# Mutating a nanobody against a bacterial YCII-related domain-containing protein

Target sequence: MNEYALIMRHEDGTKIASPEQMQIWMKQTMDWIGSIAAQNKFVSGTGLPFDDALVVHSNNMVTNGPFGEIKETIGGFVIVKAESAHEAAEFAKGCPVLQGEGNTMEVRRIAKNDGTHQKFKRPL

Starting nanobody, numbered sequentially along the chain: QVQLQESGGGLVQAGGSLRLSCVASGRSISDSSMVWFRQAPGKERKFVAAIFTGKIKYAESVKGRFTISRDNAKNTVHLQMNSLKPEDTAVYYCHSVQKYDFGAYWGKGTQVTVSS

Structure prediction before any mutation:
Amino acid sequence: MNEYALIMRHEDGTKIASPEQMQIWMKQTMDWIGSIAAQNKFVSGTGLPFDDALVVHSNNMVTNGPFGEIKETIGGFVIVKAESAHEAAEFAKGCPVLQGEGNTMEVRRIAKNDGTHQKFKRPL
Amino acid sequence: QVQLQESGGGLVQAGGSLRLSCVASGRSISDSSMVWFRQAPGKERKFVAAIFTGKIKYAESVKGRFTISRDNAKNTVHLQMNSLKPEDTAVYYCHSVQKYDFGAYWGKGTQVTVSS
Repeated sequence: MNEYALIMRHEDGTKIASPEQMQIWMKQTMDWIGSIAAQNKFVSGTGLPFDDALVVHSNNMVTNGPFGEIKETIGGFVIVKAESAHEAAEFAKGCPVLQGEGNTMEVRRIAKNDGTHQKFKRPL
Repeated sequence: QVQLQESGGGLVQAGGSLRLSCVASGRSISDSSMVWFRQAPGKERKFVAAIFTGKIKYAESVKGRFTISRDNAKNTVHLQMNSLKPEDTAVYYCHSVQKYDFGAYWGKGTQVTVSS
């Protein structure tokens, strides 16, 4: 059993949807999370609001965030238990964020603190 | 931060009834997901029942015997357990995933023991 991040990439919903539509979307998201939790496979998650965001660059320059193009910006993530990335991707298919054209869910395995080590990247 | 406290467990003979309660403090549960799990000694935690925004789900083994409900005014979720069987013996846990921060919270559990 591994843990996977399901990363939501979308545009700022507050700029494209009514407050009523935002509430519908949130209820659908909570139902989706609840279905994973009912399988005892939900670990945690968080939303990442688009306001109060900055990008720090390798030259120490700080620019307004969030990072990325429209619909490529990370808007939140959840962590789930799965036997494989393919199983985790099946969970991700149910996320309401995918109702938006061009939005994505990126599936990434979380490193374990049980003898599984990530190799450090070499400098460029 | 949410704290969950289960109560209502105990010893009961087969065919009897118990009503479990899960009281939340810190935040409202009105828009959260609320799930009951149970864990028998040496077994994995197993799904029992869930109540979401307006949807209710039950494990097949408890359908028709158990009823989940939510009292938003008291910030409480209940599990009415009827026609109890020895195989229902377990520690029962309340679980919540909160709206907004998606925080996952667990209660400490309440023991249910069903004697034959």

Every structure and binding outcome here is computed from a model rather than measured.

## Step 1: V97I+F102L

Does V97I+F102L improve predicted binding? No, it is a large regression from the starting design. Both positions lie in CDR3, where Val97 rests against the target's Ile33 and Phe42, and Phe102 against its Met30, Ile33, Gly45 and Thr46. The variant cannot be placed confidently on the target. Both replacements are hydrophobic, which suggests that shape matters here, though either could be responsible.

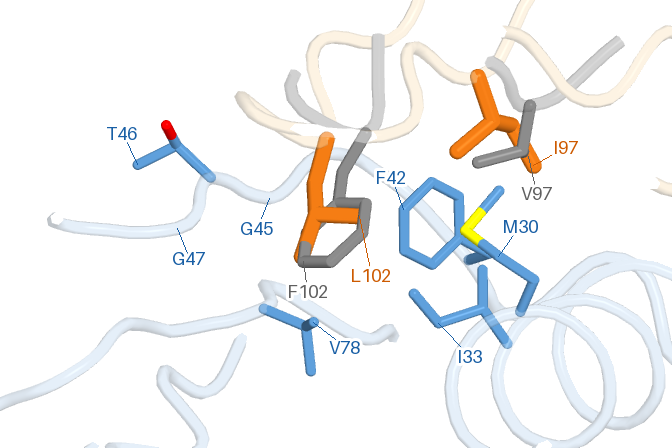
V97I+F102L near target Met30, Ile33, Phe42 and Gly45, with old side chains in gray, new ones in orange and target residues in blue. The close-ups each come from a single predicted structure, whose polar contacts are dashed; the text counts only contacts that most of the models share.

## Step 2: K55R

Assume K55R is introduced. Is binding predicted to drop? No, it should stay about level. Lys55 in CDR2 has no consistent target contact, and arginine only grazes the target's Asp31. The positive charge is retained, and so marginal a contact apparently adds little. Lys55 stays.

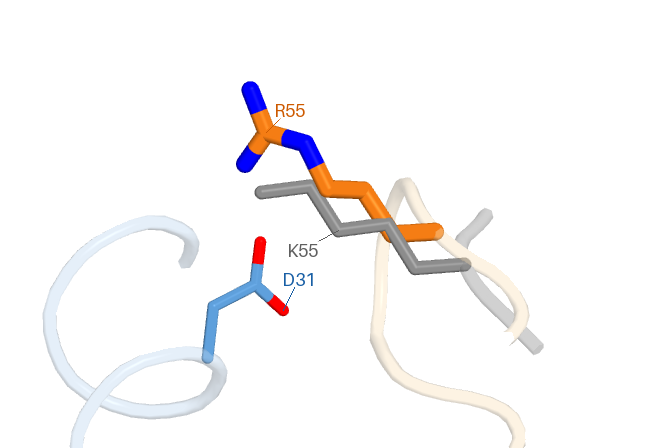
K55R beside target Asp31.

## Step 3: F52W

In which direction does F52W move predicted binding? Sharply downward. Phe52 in CDR2 lies against the target's helix at Asp31, Gly34 and Ser35. Glycine has no side chain, so a flat ring can come close to the backbone there. With tryptophan, the model finds no reliable binding position, perhaps because the larger double ring cannot fit as closely.

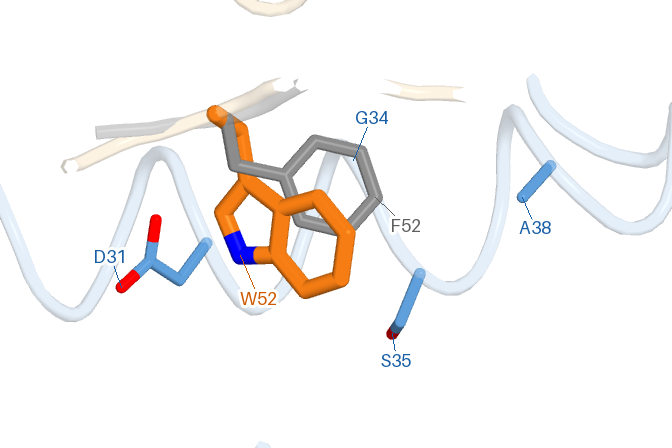
F52W laid onto the earlier design's pose, with target Asp31, Gly34, Ser35 and Ala38.

## Step 4: F52H

Could F52H weaken the interaction? Yes, the prediction is much weaker. Histidine offers a smaller, more polar ring to the target's Asp31, Gly34 and Ser35, and the modeled complex becomes uncertain. Together with tryptophan, this suggests that a ring alone is insufficient: its size and nonpolar character may both count.

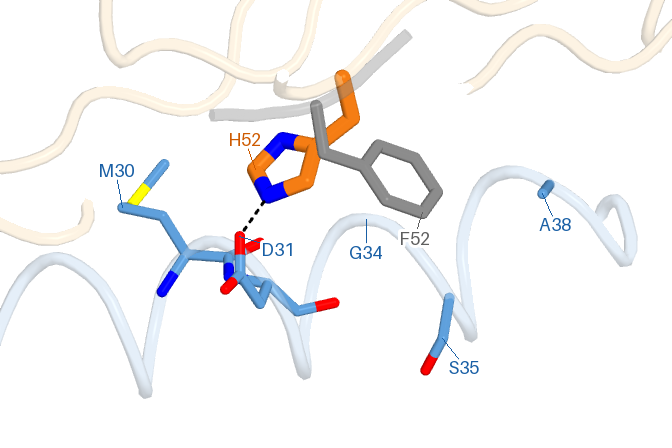
F52H near target Asp31, Gly34 and Ser35.

## Step 5: F102S

Is F102S bad news for binding? Yes, predicted binding suffers greatly. The binder's Phe102 bridges the target's helix, at Met30 and Ile33, and its strand, at Gly45 and Thr46. Serine yields no dependable complex, probably because its short, polar side chain leaves that space unfilled.

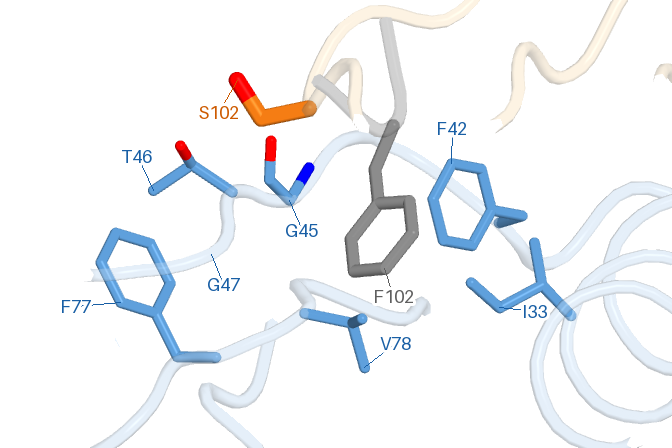
F102S laid onto the earlier design's pose, with target Ile33, Gly45, Thr46 and Val78.

## Step 6: F102N

What happens to binding with F102N? It is expected to fall steeply. Asparagine is larger than serine, yet the binder again has no convincing placement. An amide needs hydrogen-bond partners and is probably a poor substitute for a ring against the target's nonpolar Met30 and Ile33.

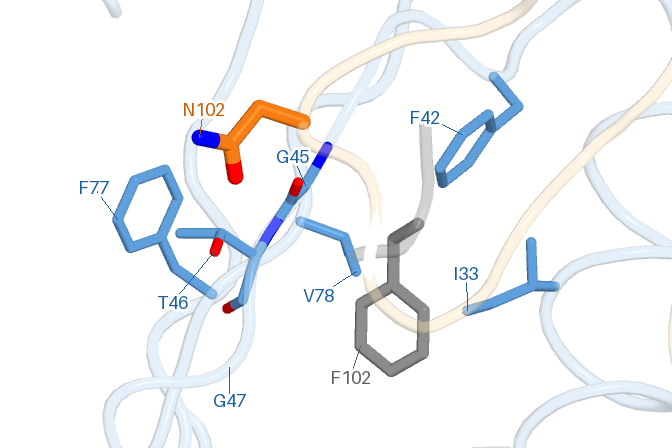
F102N laid onto the earlier design's pose, with target Ile33, Gly45, Thr46 and Val78.

## Step 7: V35D

Does V35D represent an improvement? No, the model predicts a large regression. Val35 in CDR1 only brushes the target's Ala38, yet aspartate leaves the binding arrangement unresolved. So light a contact hardly explains the loss. One possibility is the cost of burying a charge beside alanine's methyl group.

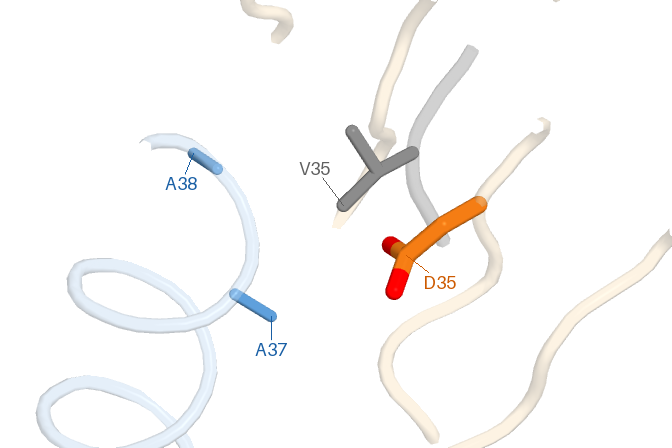
V35D near target Ala37 and Ala38.

## Step 8: Y100H+F102H

Suppose Y100H+F102H is introduced. Is binding predicted to drop? Yes, by a wide margin. In CDR3, Tyr100 skims the target's Gly47, while Phe102 packs between its helix and strand. With two histidines, no trustworthy complex emerges. A more polar residue at 102 would fit the serine and asparagine results, but the two mutations cannot be judged separately.

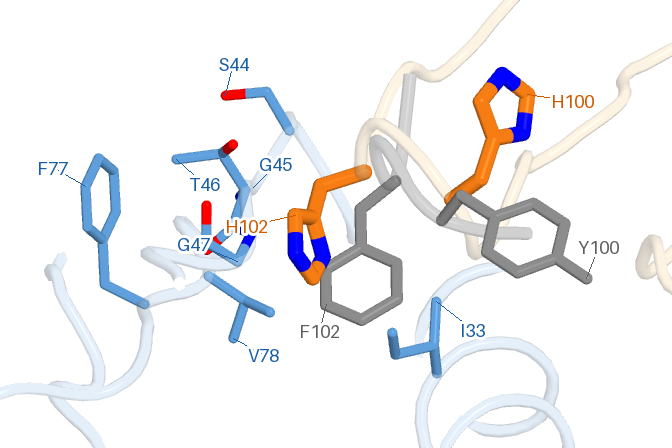
Y100H+F102H laid onto the earlier design's pose, with target Ile33, Gly45, Thr46 and Gly47.

## Step 9: V35F

Which way does V35F shift binding? Downward: predicted binding deteriorates, though less than with aspartate. The binder's light touch on target Ala38 gives way to an uncertain placement. Phenylalanine is nonpolar but much bulkier than valine, so the two results suggest that this position needs something both compact and uncharged.

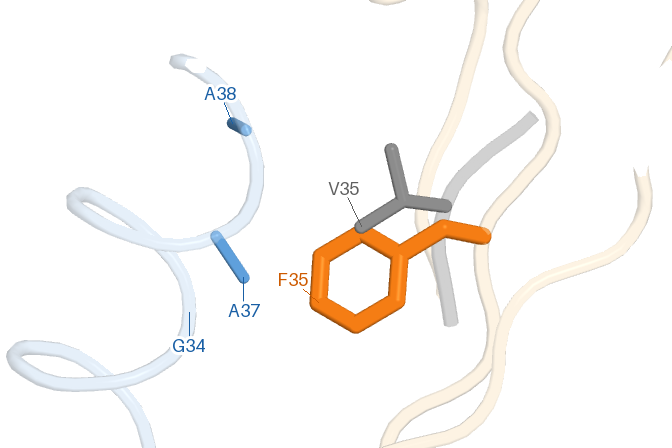
V35F near target Gly34, Ala37 and Ala38.

## Step 10: T53P+Y100I

Could T53P+Y100I weaken the interaction? Unlikely; it is predicted to strengthen it. Thr53 in CDR2 packs against the target's Lys27 and Asp31 and hydrogen-bonds to that aspartate, partly through its backbone. Proline gives up those bonds and sits against Lys27 and Met30, while the binder's Gly54 takes over backbone bonding to target Asp31. In CDR3, Ile100 loses tyrosine's faint touch on target Gly47, but Lys99 now reaches target Met30 and Phe102 reaches target Val78.

The loops seem to settle more snugly, although neither mutation can take the credit alone. Both are carried forward in the best design so far.

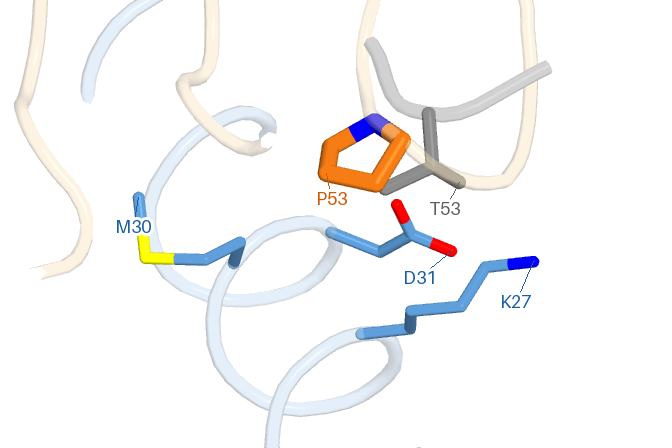
T53P beside target Lys27, Met30 and Asp31.

## Step 11: F52N

Is F52N bad news for the best design so far? Yes, predicted binding suffers badly. The binder's Phe52 still covers target Asp31, Gly34 and Ser35, and with asparagine the model cannot settle on a complex. A small amide presumably cannot replace the ring's broad contact, even on a patch that includes polar residues.

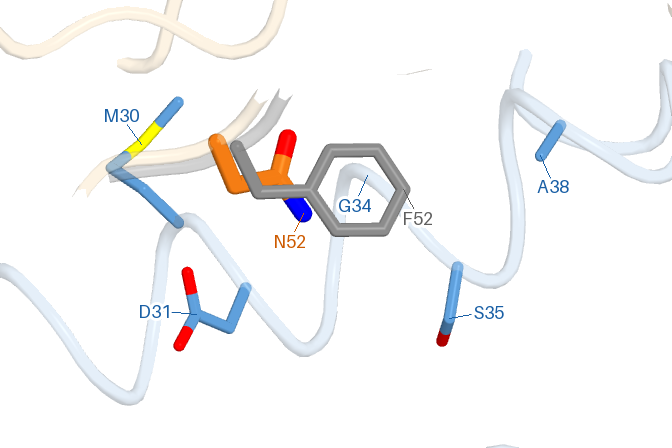
F52N laid onto the earlier design's pose, with target Asp31, Gly34 and Ser35.

## Step 12: F102S

What happens when F102S is made in the best design so far? Predicted binding plunges, as in step 5. The binder's Phe102 now touches target Val78 as well as Met30, Ile33, Gly45 and Thr46, and serine again leaves the placement in doubt. The improved design apparently still depends on this ring.

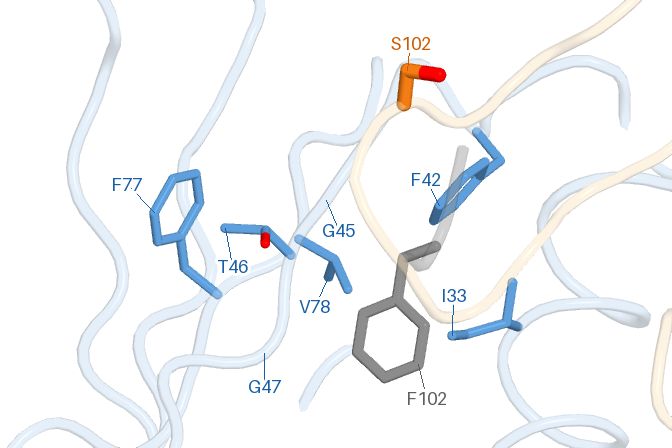
F102S laid onto the earlier design's pose, with target Ile33, Phe42, Gly45 and Val78.

## Step 13: F52L+D101Y

Does F52L+D101Y improve binding? No, it is predicted to be a major regression. Leucine removes the flat CDR2 ring from target Asp31, Gly34 and Ser35. Tyrosine adds bulk and removes a charge in CDR3, where Asp101 just grazes target Gly45 and Thr46. The variant has no reliable fit. Losing Phe52 is a plausible cause, but Tyr101 may contribute.

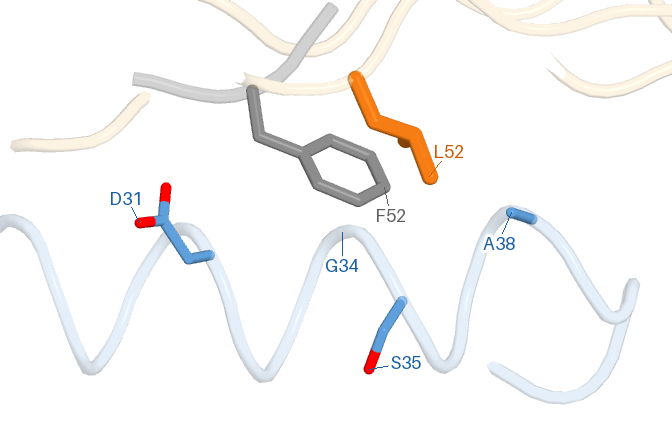
F52L near target Asp31, Gly34, Ser35 and Ala38.

## Step 14: F52Y+V97Y

Assume F52Y+V97Y is introduced. Is binding predicted to drop? Yes, severely. The first mutation adds a hydroxyl to the binder's ring over target Gly34. The second puts a large ring where Val97 nestles against target Met30, Ile33 and Phe42. The modeled complex is unreliable, possibly through crowding, and the pair does not reveal whether Tyr52 alone would be tolerated.

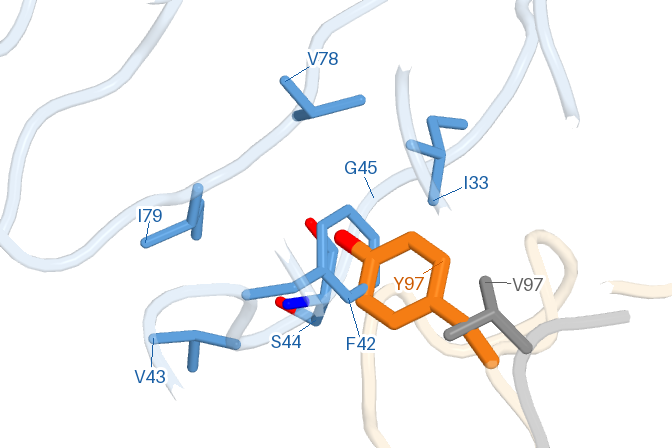
V97Y laid onto the earlier design's pose, with target Ile33, Phe42, Gly45 and Val78.

## Step 15: V97I

In which direction does V97I alone move binding? Far downward, according to the model. Isoleucine is just one carbon larger than valine, yet the CDR3 fit against target Met30, Ile33 and Phe42 gives way to an uncertain complex. The space seems to have little room to spare. This mutation might also account for step 1, leaving the effect of Leu102 unknown.

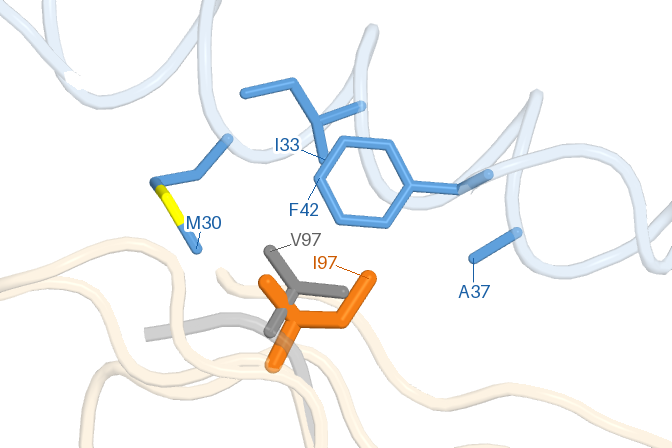
V97I among target Met30, Ile33, Ala37 and Phe42.

## Step 16: K99P

Could K99P weaken the interaction? Unlikely; the prediction is for stronger binding. Proline keeps lysine's contacts with target Met26 and Met30, whose nonpolar side chains have no need of a charged partner. The binder's Ile100 gains a backbone-to-backbone hydrogen bond with target Gly47, and Phe102 adds contact with target Thr29. Proline's rigidity may hold CDR3 in a shape that meets the strand. K99P joins the best design so far.

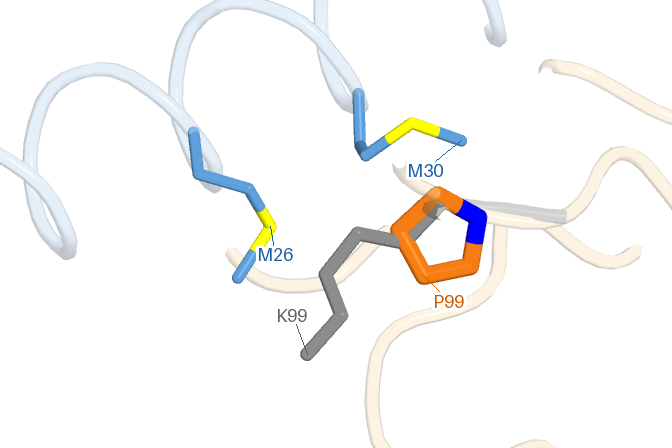
K99P beside target Met26 and Met30.

## Step 17: G54I

Is G54I bad news for binding? No, good news: predicted binding rises. Gly54 in CDR2 offers only a backbone hydrogen bond to target Asp31. Isoleucine keeps that bond and lies against target Lys27, Gln28 and Asp31, probably using the carbon portions of these polar side chains. The binder's Lys55 also gains a backbone hydrogen bond to that aspartate. G54I is carried forward.

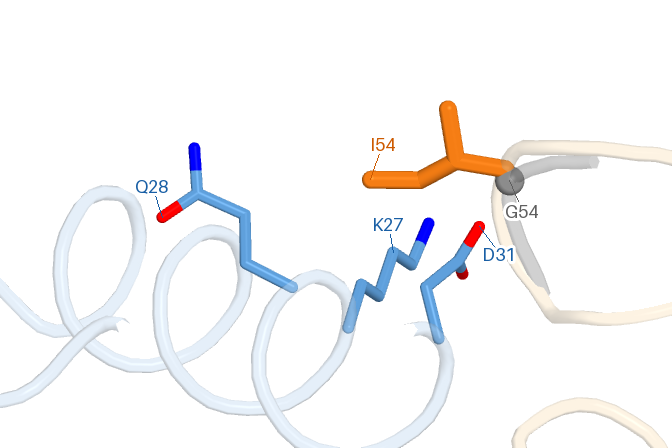
G54I against target Lys27, Gln28 and Asp31.

## Step 18: I54E+I100Y

What happens to binding with I54E+I100Y? It is expected to stay about where it is. The binder's Glu54 keeps its packing on target Lys27 and Asp31 and the backbone bond, but loses Gln28 and brings a negative charge near the aspartate. Lys55 loses its backbone bond too. Meanwhile, the binder's Tyr100 retains the bond to target Gly47 and adds packing on Met26. A CDR3 gain may offset a CDR2 loss, though neither is isolated. Neither mutation is kept.

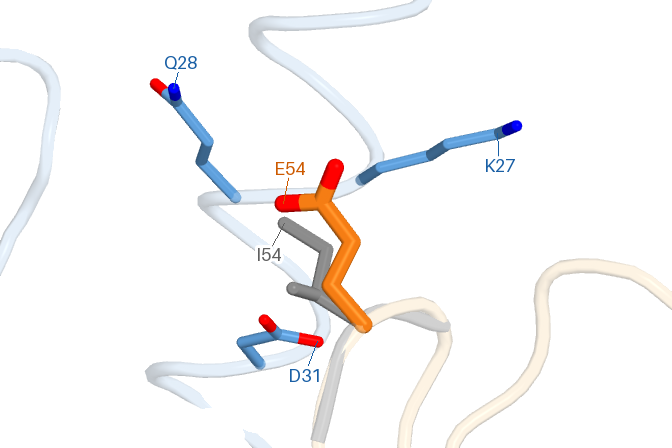
I54E near target Lys27, Gln28 and Asp31.

## What this target wants from a binder

The best design overall comes from step 17 and carries T53P+G54I+K99P+Y100I. Its complex is modeled confidently, and its predicted binding is far better than that of the starting nanobody.

Final sequence: QVQLQESGGGLVQAGGSLRLSCVASGRSISDSSMVWFRQAPGKERKFVAAIFPIKIKYAESVKGRFTISRDNAKNTVHLQMNSLKPEDTAVYYCHSVQPIDFGAYWGKGTQVTVSS

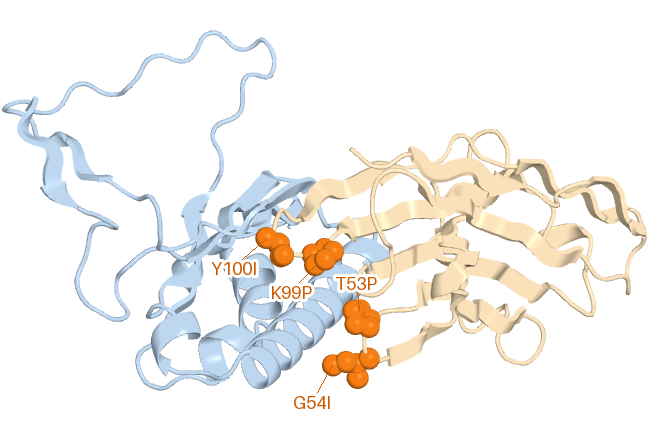
The whole final complex, with the target in pale blue, the binder in pale orange and side chains that differ from the start as orange spheres.

The predictions favor an interface built on three closely fitted binder residues. Phe52 lays a flat ring over the target's helix at Gly34, Phe102 fills the space between that helix and the neighboring strands, and Val97 fits against target Met30, Ile33 and Phe42. Nearby, a compact, nonpolar Val35 joins the framework's Phe37 and Phe47 around target Ala38.

Around this core, the predictions favor proline at binder position 99 against the target's methionines, isoleucine at 54 along the helix, and proline at 53, tested only together with Y100I. The modeled hydrogen bonds rely largely on the binder's backbone, from positions 54 and 55 to target Asp31 and from position 100 to target Gly47. Position 100 appears to accept isoleucine or tyrosine, and position 55 lysine or arginine.

The predictions argue against smaller polar residues at binder positions 52 and 102, tryptophan at 52, even slight extra bulk at 97, and aspartate or a large ring at 35. They favor keeping the core intact and refining the loops around it.